Designing a Minibinder for a Cytophagales Peptidyl-Prolyl Cis-Trans Isomerase

A lone tryptophan sits at our site, accompanied by tyrosines, phenylalanines and loops that mix greasy and charged side chains. It belongs to the target, a peptidyl-prolyl cis-trans isomerase from Cytophagales, and facing it is a helical minibinder of 63 residues. Every structure here, and every gain, loss or tie, is a computed estimate rather than a measurement.

The target sequence: MVPSTPSAPATGSDTAHLVPQHTRSGVRFVFRERGTGPQAKAGSRVAVRYTGFLPDGHIFDATAASGGPLRFRVGRGEVILGWDELLPLLPAGSRVRAWIPAALAYGTTGVRDPDDESRYLIPPNTELVFELQVLSVR

The starting binder, our first parent sequence: MQEIIEEFREWLRSKKGNYTFKDAYNKYIRLYEEKGKEFVGFSEKFLKALISTIVKDEKEKLQ

Co-folded model of the target and the binder:
Amino acid sequence: MVPSTPSAPATGSDTAHLVPQHTRSGVRFVFRERGTGPQAKAGSRVAVRYTGFLPDGHIFDATAASGGPLRFRVGRGEVILGWDELLPLLPAGSRVRAWIPAALAYGTTGVRDPDDESRYLIPPNTELVFELQVLSVR
Amino acid sequence: MQEIIEEFREWLRSKKGNYTFKDAYNKYIRLYEEKGKEFVGFSEKFLKALISTIVKDEKEKLQ
């Protein structure tokens, strides 16, 4: 396995030159690669791979842990709101880095650490960072 | 997802703490099924963490 440079933007160099775009409700994202395949719309079935990071770079979830890819229908509330807004802008084959406001993710509730409920896996009111790869759109 | 979570919270409140974690987990999954939505396969560990967080939050409100 070859070490990957996109795990965290600690240096900022791997996305610093890219101009962010944003969705209607404020998800910011940059294309690492713009795909050439079909673009999703409401009801489209997509398959994606992802890694989710806290702002400090700590990974809170990834498709590797779930046996991915993740498959779902866009715009149906099957995923966090930020993803439902983002995915219709991403042609199949795209790879993006995205910053999703807490209100479009896990909000004021957050997610507690399953191994220690006095701590949080995702703290309340935390912006999330995702590396997303859209594998297919049908 | 937020819609499902809000419905799930409402169900938890209606039970007034009278449920097991397995009951809550199964209800969360059924909410997706009832709306004709495929369950999105986050890691099972993450999904359990999310459900546990919501359950704990609602139980703390009962006190």

1. How should a candidate with S43L, K45L and D57Y rank against the parent sequence? Far below it, by prediction. In the parent, the binder's loop residue Ser43 hydrogen-bonds to target Asp61. On the binder's third helix, Lys45 rests against target Pro114 and forms a salt bridge with target Asp115, while Asp57 grazes target Thr109. Leucine side chains can supply neither polar link, which may explain the loss, but the candidate cannot be placed reliably and no single change can be blamed.

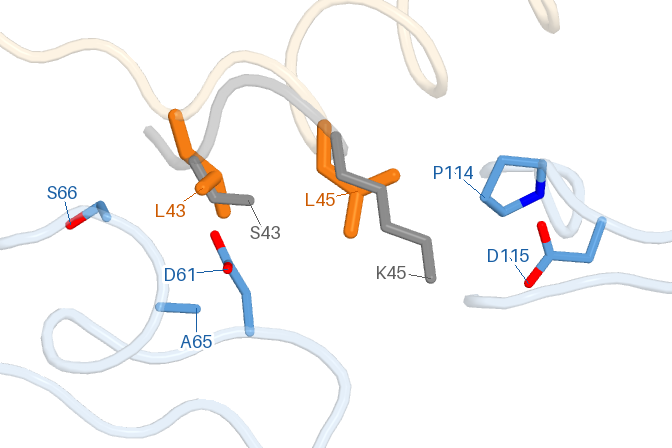
K45L and S43L laid onto the parent's pose near target Asp61, Pro114 and Asp115, with old side chains gray, new ones orange and target residues blue. Throughout, dashed lines are the polar contacts of just the one model drawn; the text counts only contacts that most of the models share.

2. Is it true that L50G would leave binding unaffected? No, predicted binding drops sharply. Leu50, on the binder's third helix, leans on target Tyr106, and with glycine there the model finds no dependable arrangement. Glycine has no side chain to cover the ring and also tends to loosen helices, so either effect could contribute.

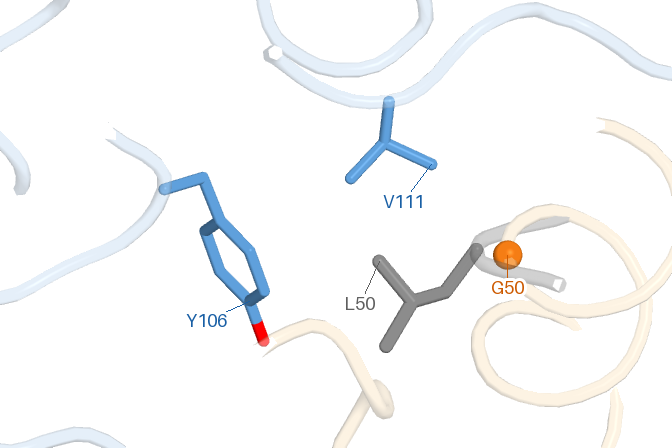
L50G beside target Tyr106 and Val111.

3. Does A49I make this a weaker binder? Yes, it is modelled as weaker. Binder Ala49, also on the third helix, sets its methyl group against target Pro114. The candidate's position is uncertain, but a bulky, branched isoleucine may fit poorly where helix and target loop come so close.

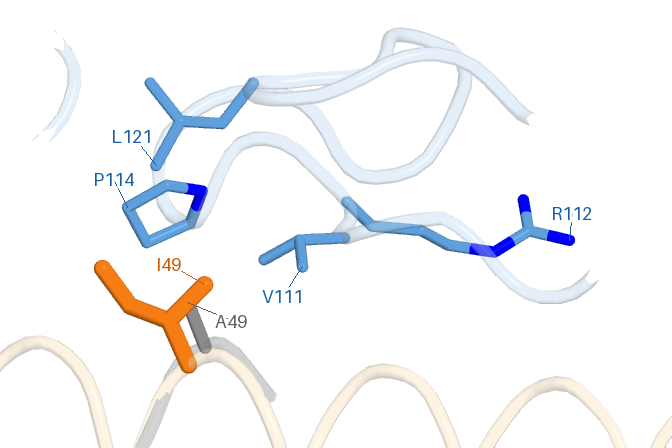
A49I with target Val111, Arg112, Pro114 and Leu121.

4. Where should S43I stand relative to the parent sequence? Far below it in predicted binding. The binder gives up the hydroxyl that bonds to target Asp61, and no trustworthy complex emerges. A plausible reading is that the carboxylate loses a partner and is offered only hydrocarbon in return.

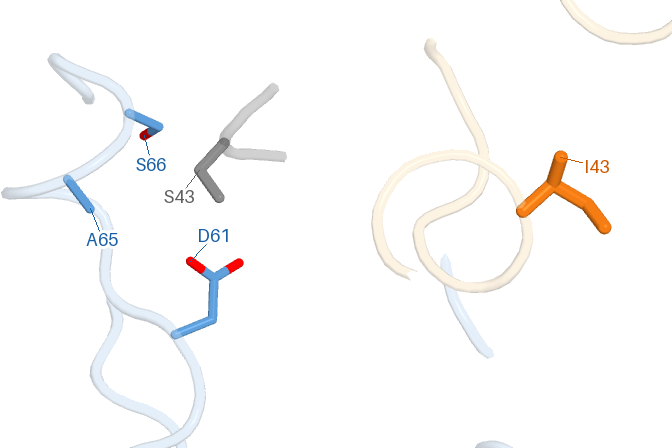
S43I laid onto the parent's pose near target Asp61, Ala65 and Ser66.

5. Would A49T leave binding as it is? No, binding is expected to fall. The binder's alanine against target Pro114 is replaced again, and again the placement becomes doubtful. Threonine is smaller and more polar than isoleucine, yet both are larger than alanine and less suited to a helix, which suggests a problem of size or backbone preference.

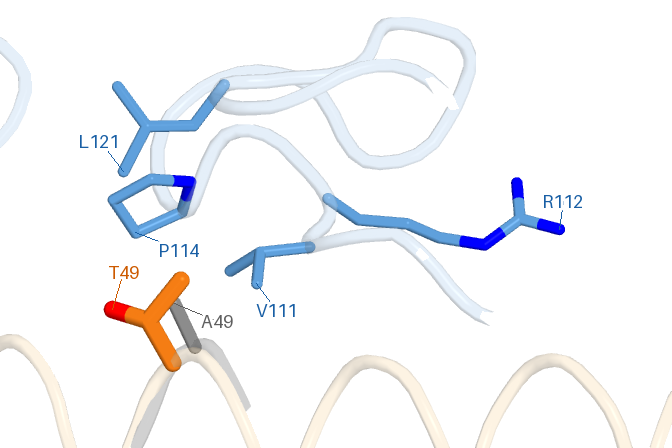
A49T near target Val111, Arg112, Pro114 and Leu121.

6. Does F46L weaken the binder? No, the prediction is a stronger one, and this candidate becomes the parent sequence. From the binder's third helix, Phe46 touches target Phe60, Asp61, Tyr106, Val111, Leu121 and Ile122. Leucine keeps only Phe60, Asp61 and Val111 of that set, so the contacts alone do not explain the gain. Perhaps a smaller nonpolar side chain settles here more comfortably than a rigid ring.

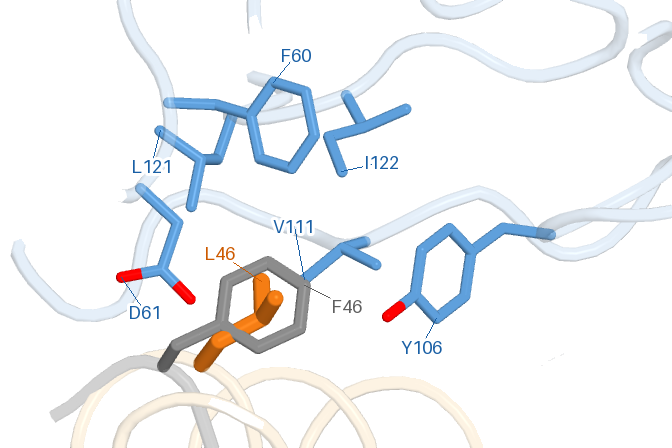
F46L among target Phe60, Asp61, Tyr106, Val111, Leu121 and Ile122.

7. How should S43M rank against this new parent? The calculation puts it far below. Binder Ser43 now holds target Asp61 through both its backbone and its hydroxyl, whereas the methionine candidate has no well-defined placement. Methionine is flexible and unbranched, so branching alone seems unlikely to explain the earlier trouble with isoleucine here.

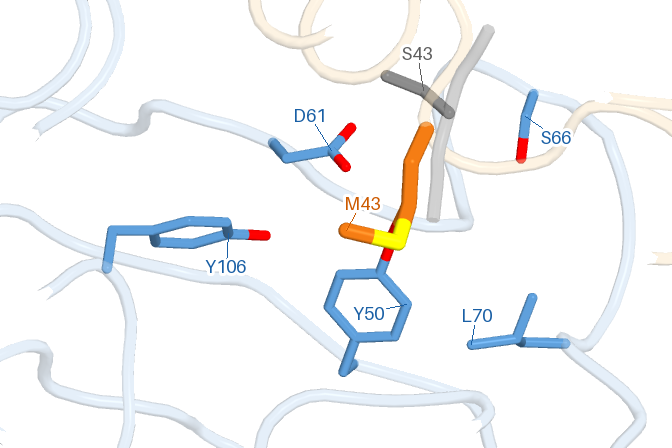
S43M with target Tyr50, Asp61, Ser66, Leu70 and Tyr106.

8. Is binding indifferent to S43L on its own? No, computed binding falls steeply. The hydroxyl serving target Asp61 is gone, and the binder cannot be positioned with any assurance. Isoleucine, methionine and leucine all add bulk while removing a hydrogen-bonding group, so we cannot tell which of these costs more.

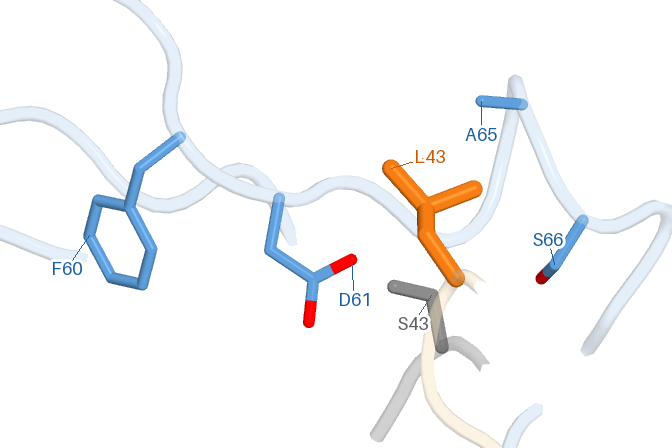
S43L next to target Phe60, Asp61, Ala65 and Ser66.

9. Do R9L, Y32I and K37G together make a weaker binder? Yes, much weaker in the model. On the binder's first helix, Arg9 hydrogen-bonds to target Thr109, and on its second, Tyr32 brushes target Gly77 and Glu78. Neither replacement keeps a lasting contact. The binder's loop residue Lys37 bonds to the backbone of target Arg76 and lies against target Glu78, while glycine only skims target Arg73 and Glu78. Several supports disappear at once, and their shares cannot be separated.

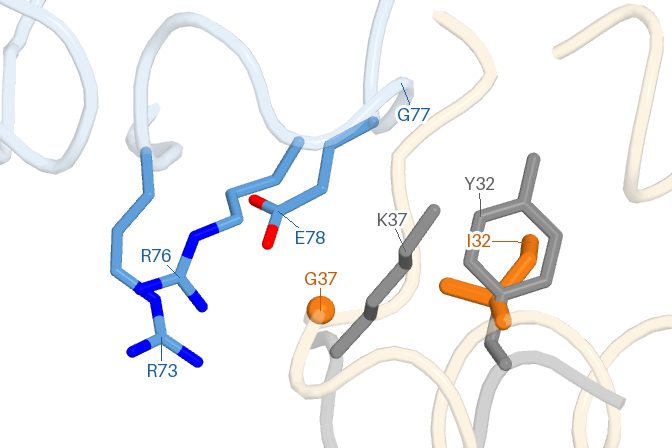
K37G and Y32I near target Arg73, Arg76, Gly77 and Glu78.

10. Where does K37L belong relative to the parent sequence? Above it in predicted binding, so the change is carried forward with F46L. The binder loses its hydrogen bond to the backbone of target Arg76, but the leucine lies against both that arginine and target Glu78. Charged side chains have hydrocarbon stems, and leucine probably benefits from covering them.

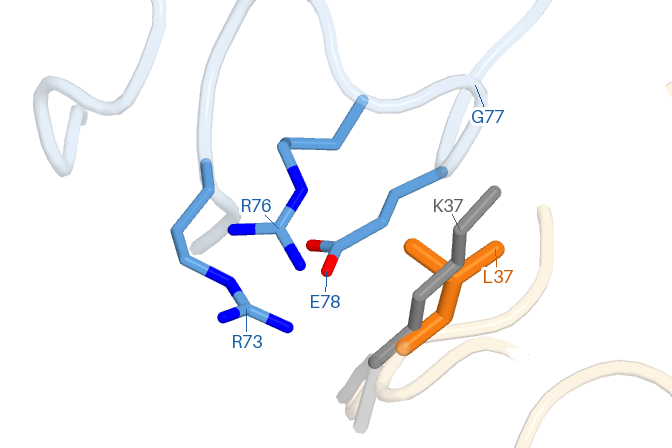
K37L beside target Arg73, Arg76, Gly77 and Glu78.

11. Is it true that I29K would leave binding unaffected? Yes, predicted binding is essentially the same, and the parent stays. Position 29, on the binder's second helix, makes no persistent contact with the target as either residue. Elsewhere, binder Phe39 leaves target Leu70 and Phe72, binder Gly41 loses a backbone hydrogen bond to target Glu78, and binder Glu38 approaches that same acid. These shifts have no evident net effect.

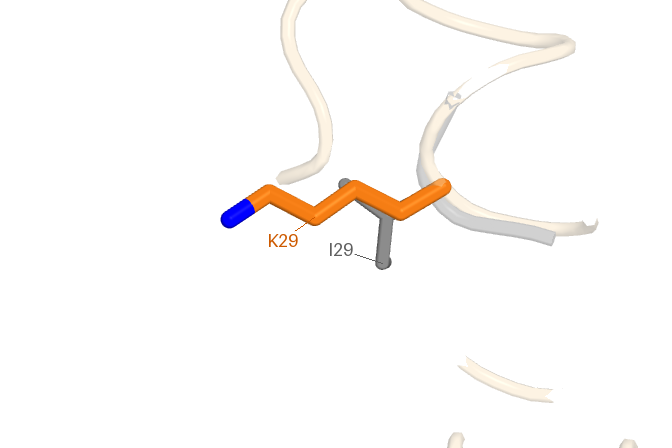
I29K, with no target residue near enough to be drawn.

12. Do F39Y, L46F and D57K weaken the binder? Yes, greatly, according to the prediction. In the parent, the binder's loop residue Phe39 nestles against target Leu70, Phe72, Glu78 and Val79. Binder Leu46 meets target Phe60, Asp61 and Val111, and binder Asp57 now forms a salt bridge with target Arg112. The candidate yields no reliable complex. It undoes a favorable change, adds a hydroxyl at a largely greasy patch and reverses a paired charge, any of which might matter.

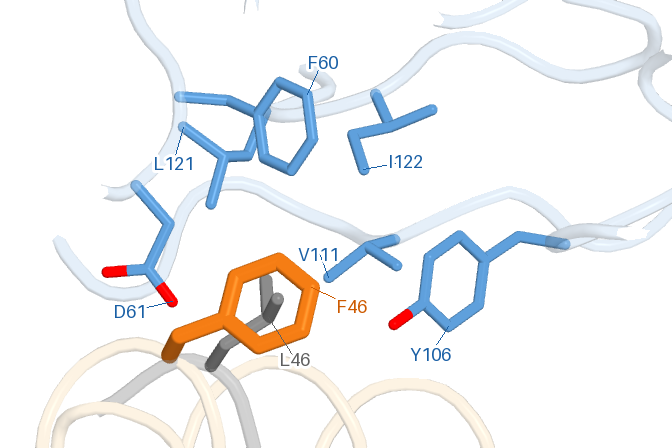
L46F among target Phe60, Asp61, Tyr106, Val111, Leu121 and Ile122.

13. How should F42A rank against the parent sequence? Below it, as computed. Here we meet the tryptophan: from the binder's loop, Phe42 reaches target Trp83 along with Tyr50, Leu70, Ile80 and Tyr106. Alanine merely grazes target Tyr50, Asp61 and Tyr106. Binder Leu46 picks up target Tyr106, while binder Ser43 loses its backbone bond to target Asp61. The likely cost is an underfilled hydrophobic pocket.

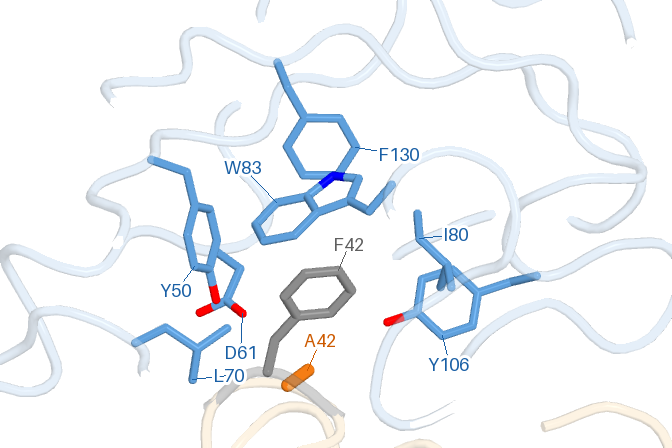
F42A with target Tyr50, Leu70, Ile80, Trp83 and Tyr106.

14. Would I29K, Y32F and K35N together leave binding untouched? No, it is predicted to rise, and all three pass into the parent sequence. They lie on the binder's second helix, where positions 29 and 35 have no stable target contact before or after. Binder Tyr32 brushes target Gly77, and phenylalanine adds a light touch on target Glu78. Farther off, binder Met1 trades target Tyr106 for Val79, and binder Gln2 gains a hydrogen bond to the backbone of target Ala103. Binder Glu38 nears target Glu78, and binder Phe39 leaves target Leu70 and Phe72. The benefit may be indirect, through a small reseating of the binder. I29K alone is about neutral, but no individual change can be credited.

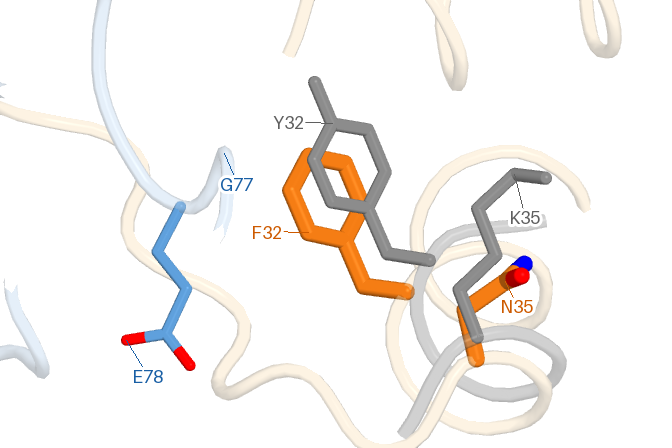
Y32F and K35N with target Gly77 and Glu78.

15. Does A49D make this a weaker binder? Yes, it is expected to be far weaker. Both alanine and aspartate rest on target Pro114, so that contact does not account for the result. Like isoleucine and threonine, aspartate is larger than alanine and less at home in a helix, and partly burying its charge may add a further penalty.

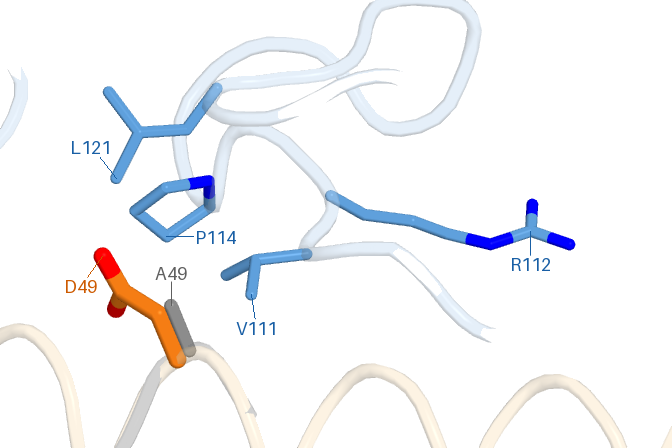
A49D beside target Val111, Arg112, Pro114 and Leu121.

16. How should L37D be ranked against the parent sequence? Far below it in modelled binding. The binder's leucine covers target Arg76 and Glu78, whereas aspartate forms a salt bridge with target Arg45. Meanwhile, binder Glu38 loses its own bridge to that arginine and its backbone bond to target Glu78. Binder Gln2 also lets go of target Ala103, although binder Phe32 settles against target Glu78. The new ion pair seems to displace an existing one while sacrificing useful packing.

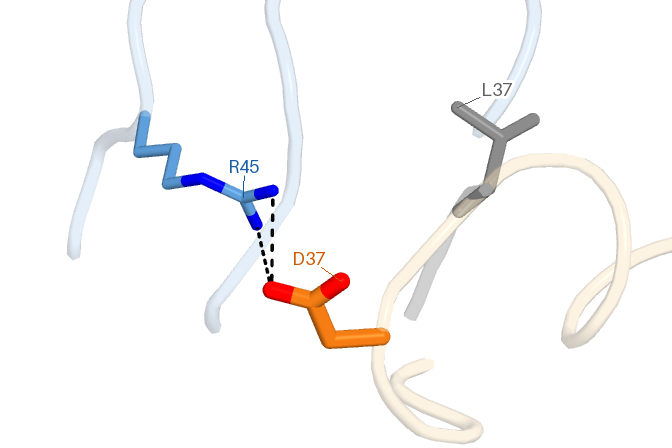
L37D near target Arg45, with the parent binder laid onto the new pose.

The best design overall is candidate 14, which carries I29K, Y32F, K35N, K37L and F46L. It is predicted to bind far better than the starting binder, and its interface is modelled with confidence.

Its sequence: MQEIIEEFREWLRSKKGNYTFKDAYNKYKRLFEENGLEFVGFSEKLLKALISTIVKDEKEKLQ

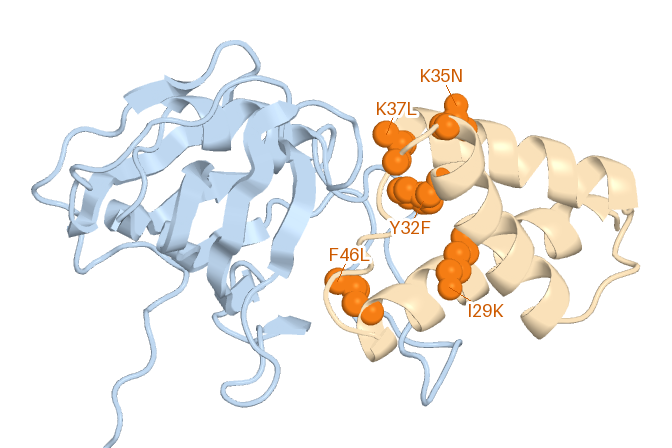
The whole final complex, with the target pale blue, the binder pale orange and side chains that differ from the start as orange spheres.

What, then, does this target want? In the binder's loop, the predictions favor a large hydrophobic side chain such as Phe42 in the pocket around target Trp83, a small hydrogen-bonding Ser43 at target Asp61, and a nonpolar Leu37 across target Arg76 and Glu78. On the binder's third helix, they favor leucine over phenylalanine at position 46, a compact Ala49 against target Pro114, and Leu50 on target Tyr106. Binder Val40, against target Leu70 and Phe72, and binder Glu38, paired with target Arg45, also belong to the modelled interface, though neither is varied here.

The predictions disfavor greasy bulk at binder position 43, larger or charged residues at 49, aspartate at 37, and stripping the side chain at 42 or 50. They also suggest judging each contact by its surroundings, since a design can improve while touching less of the target and decline while forming a new salt bridge.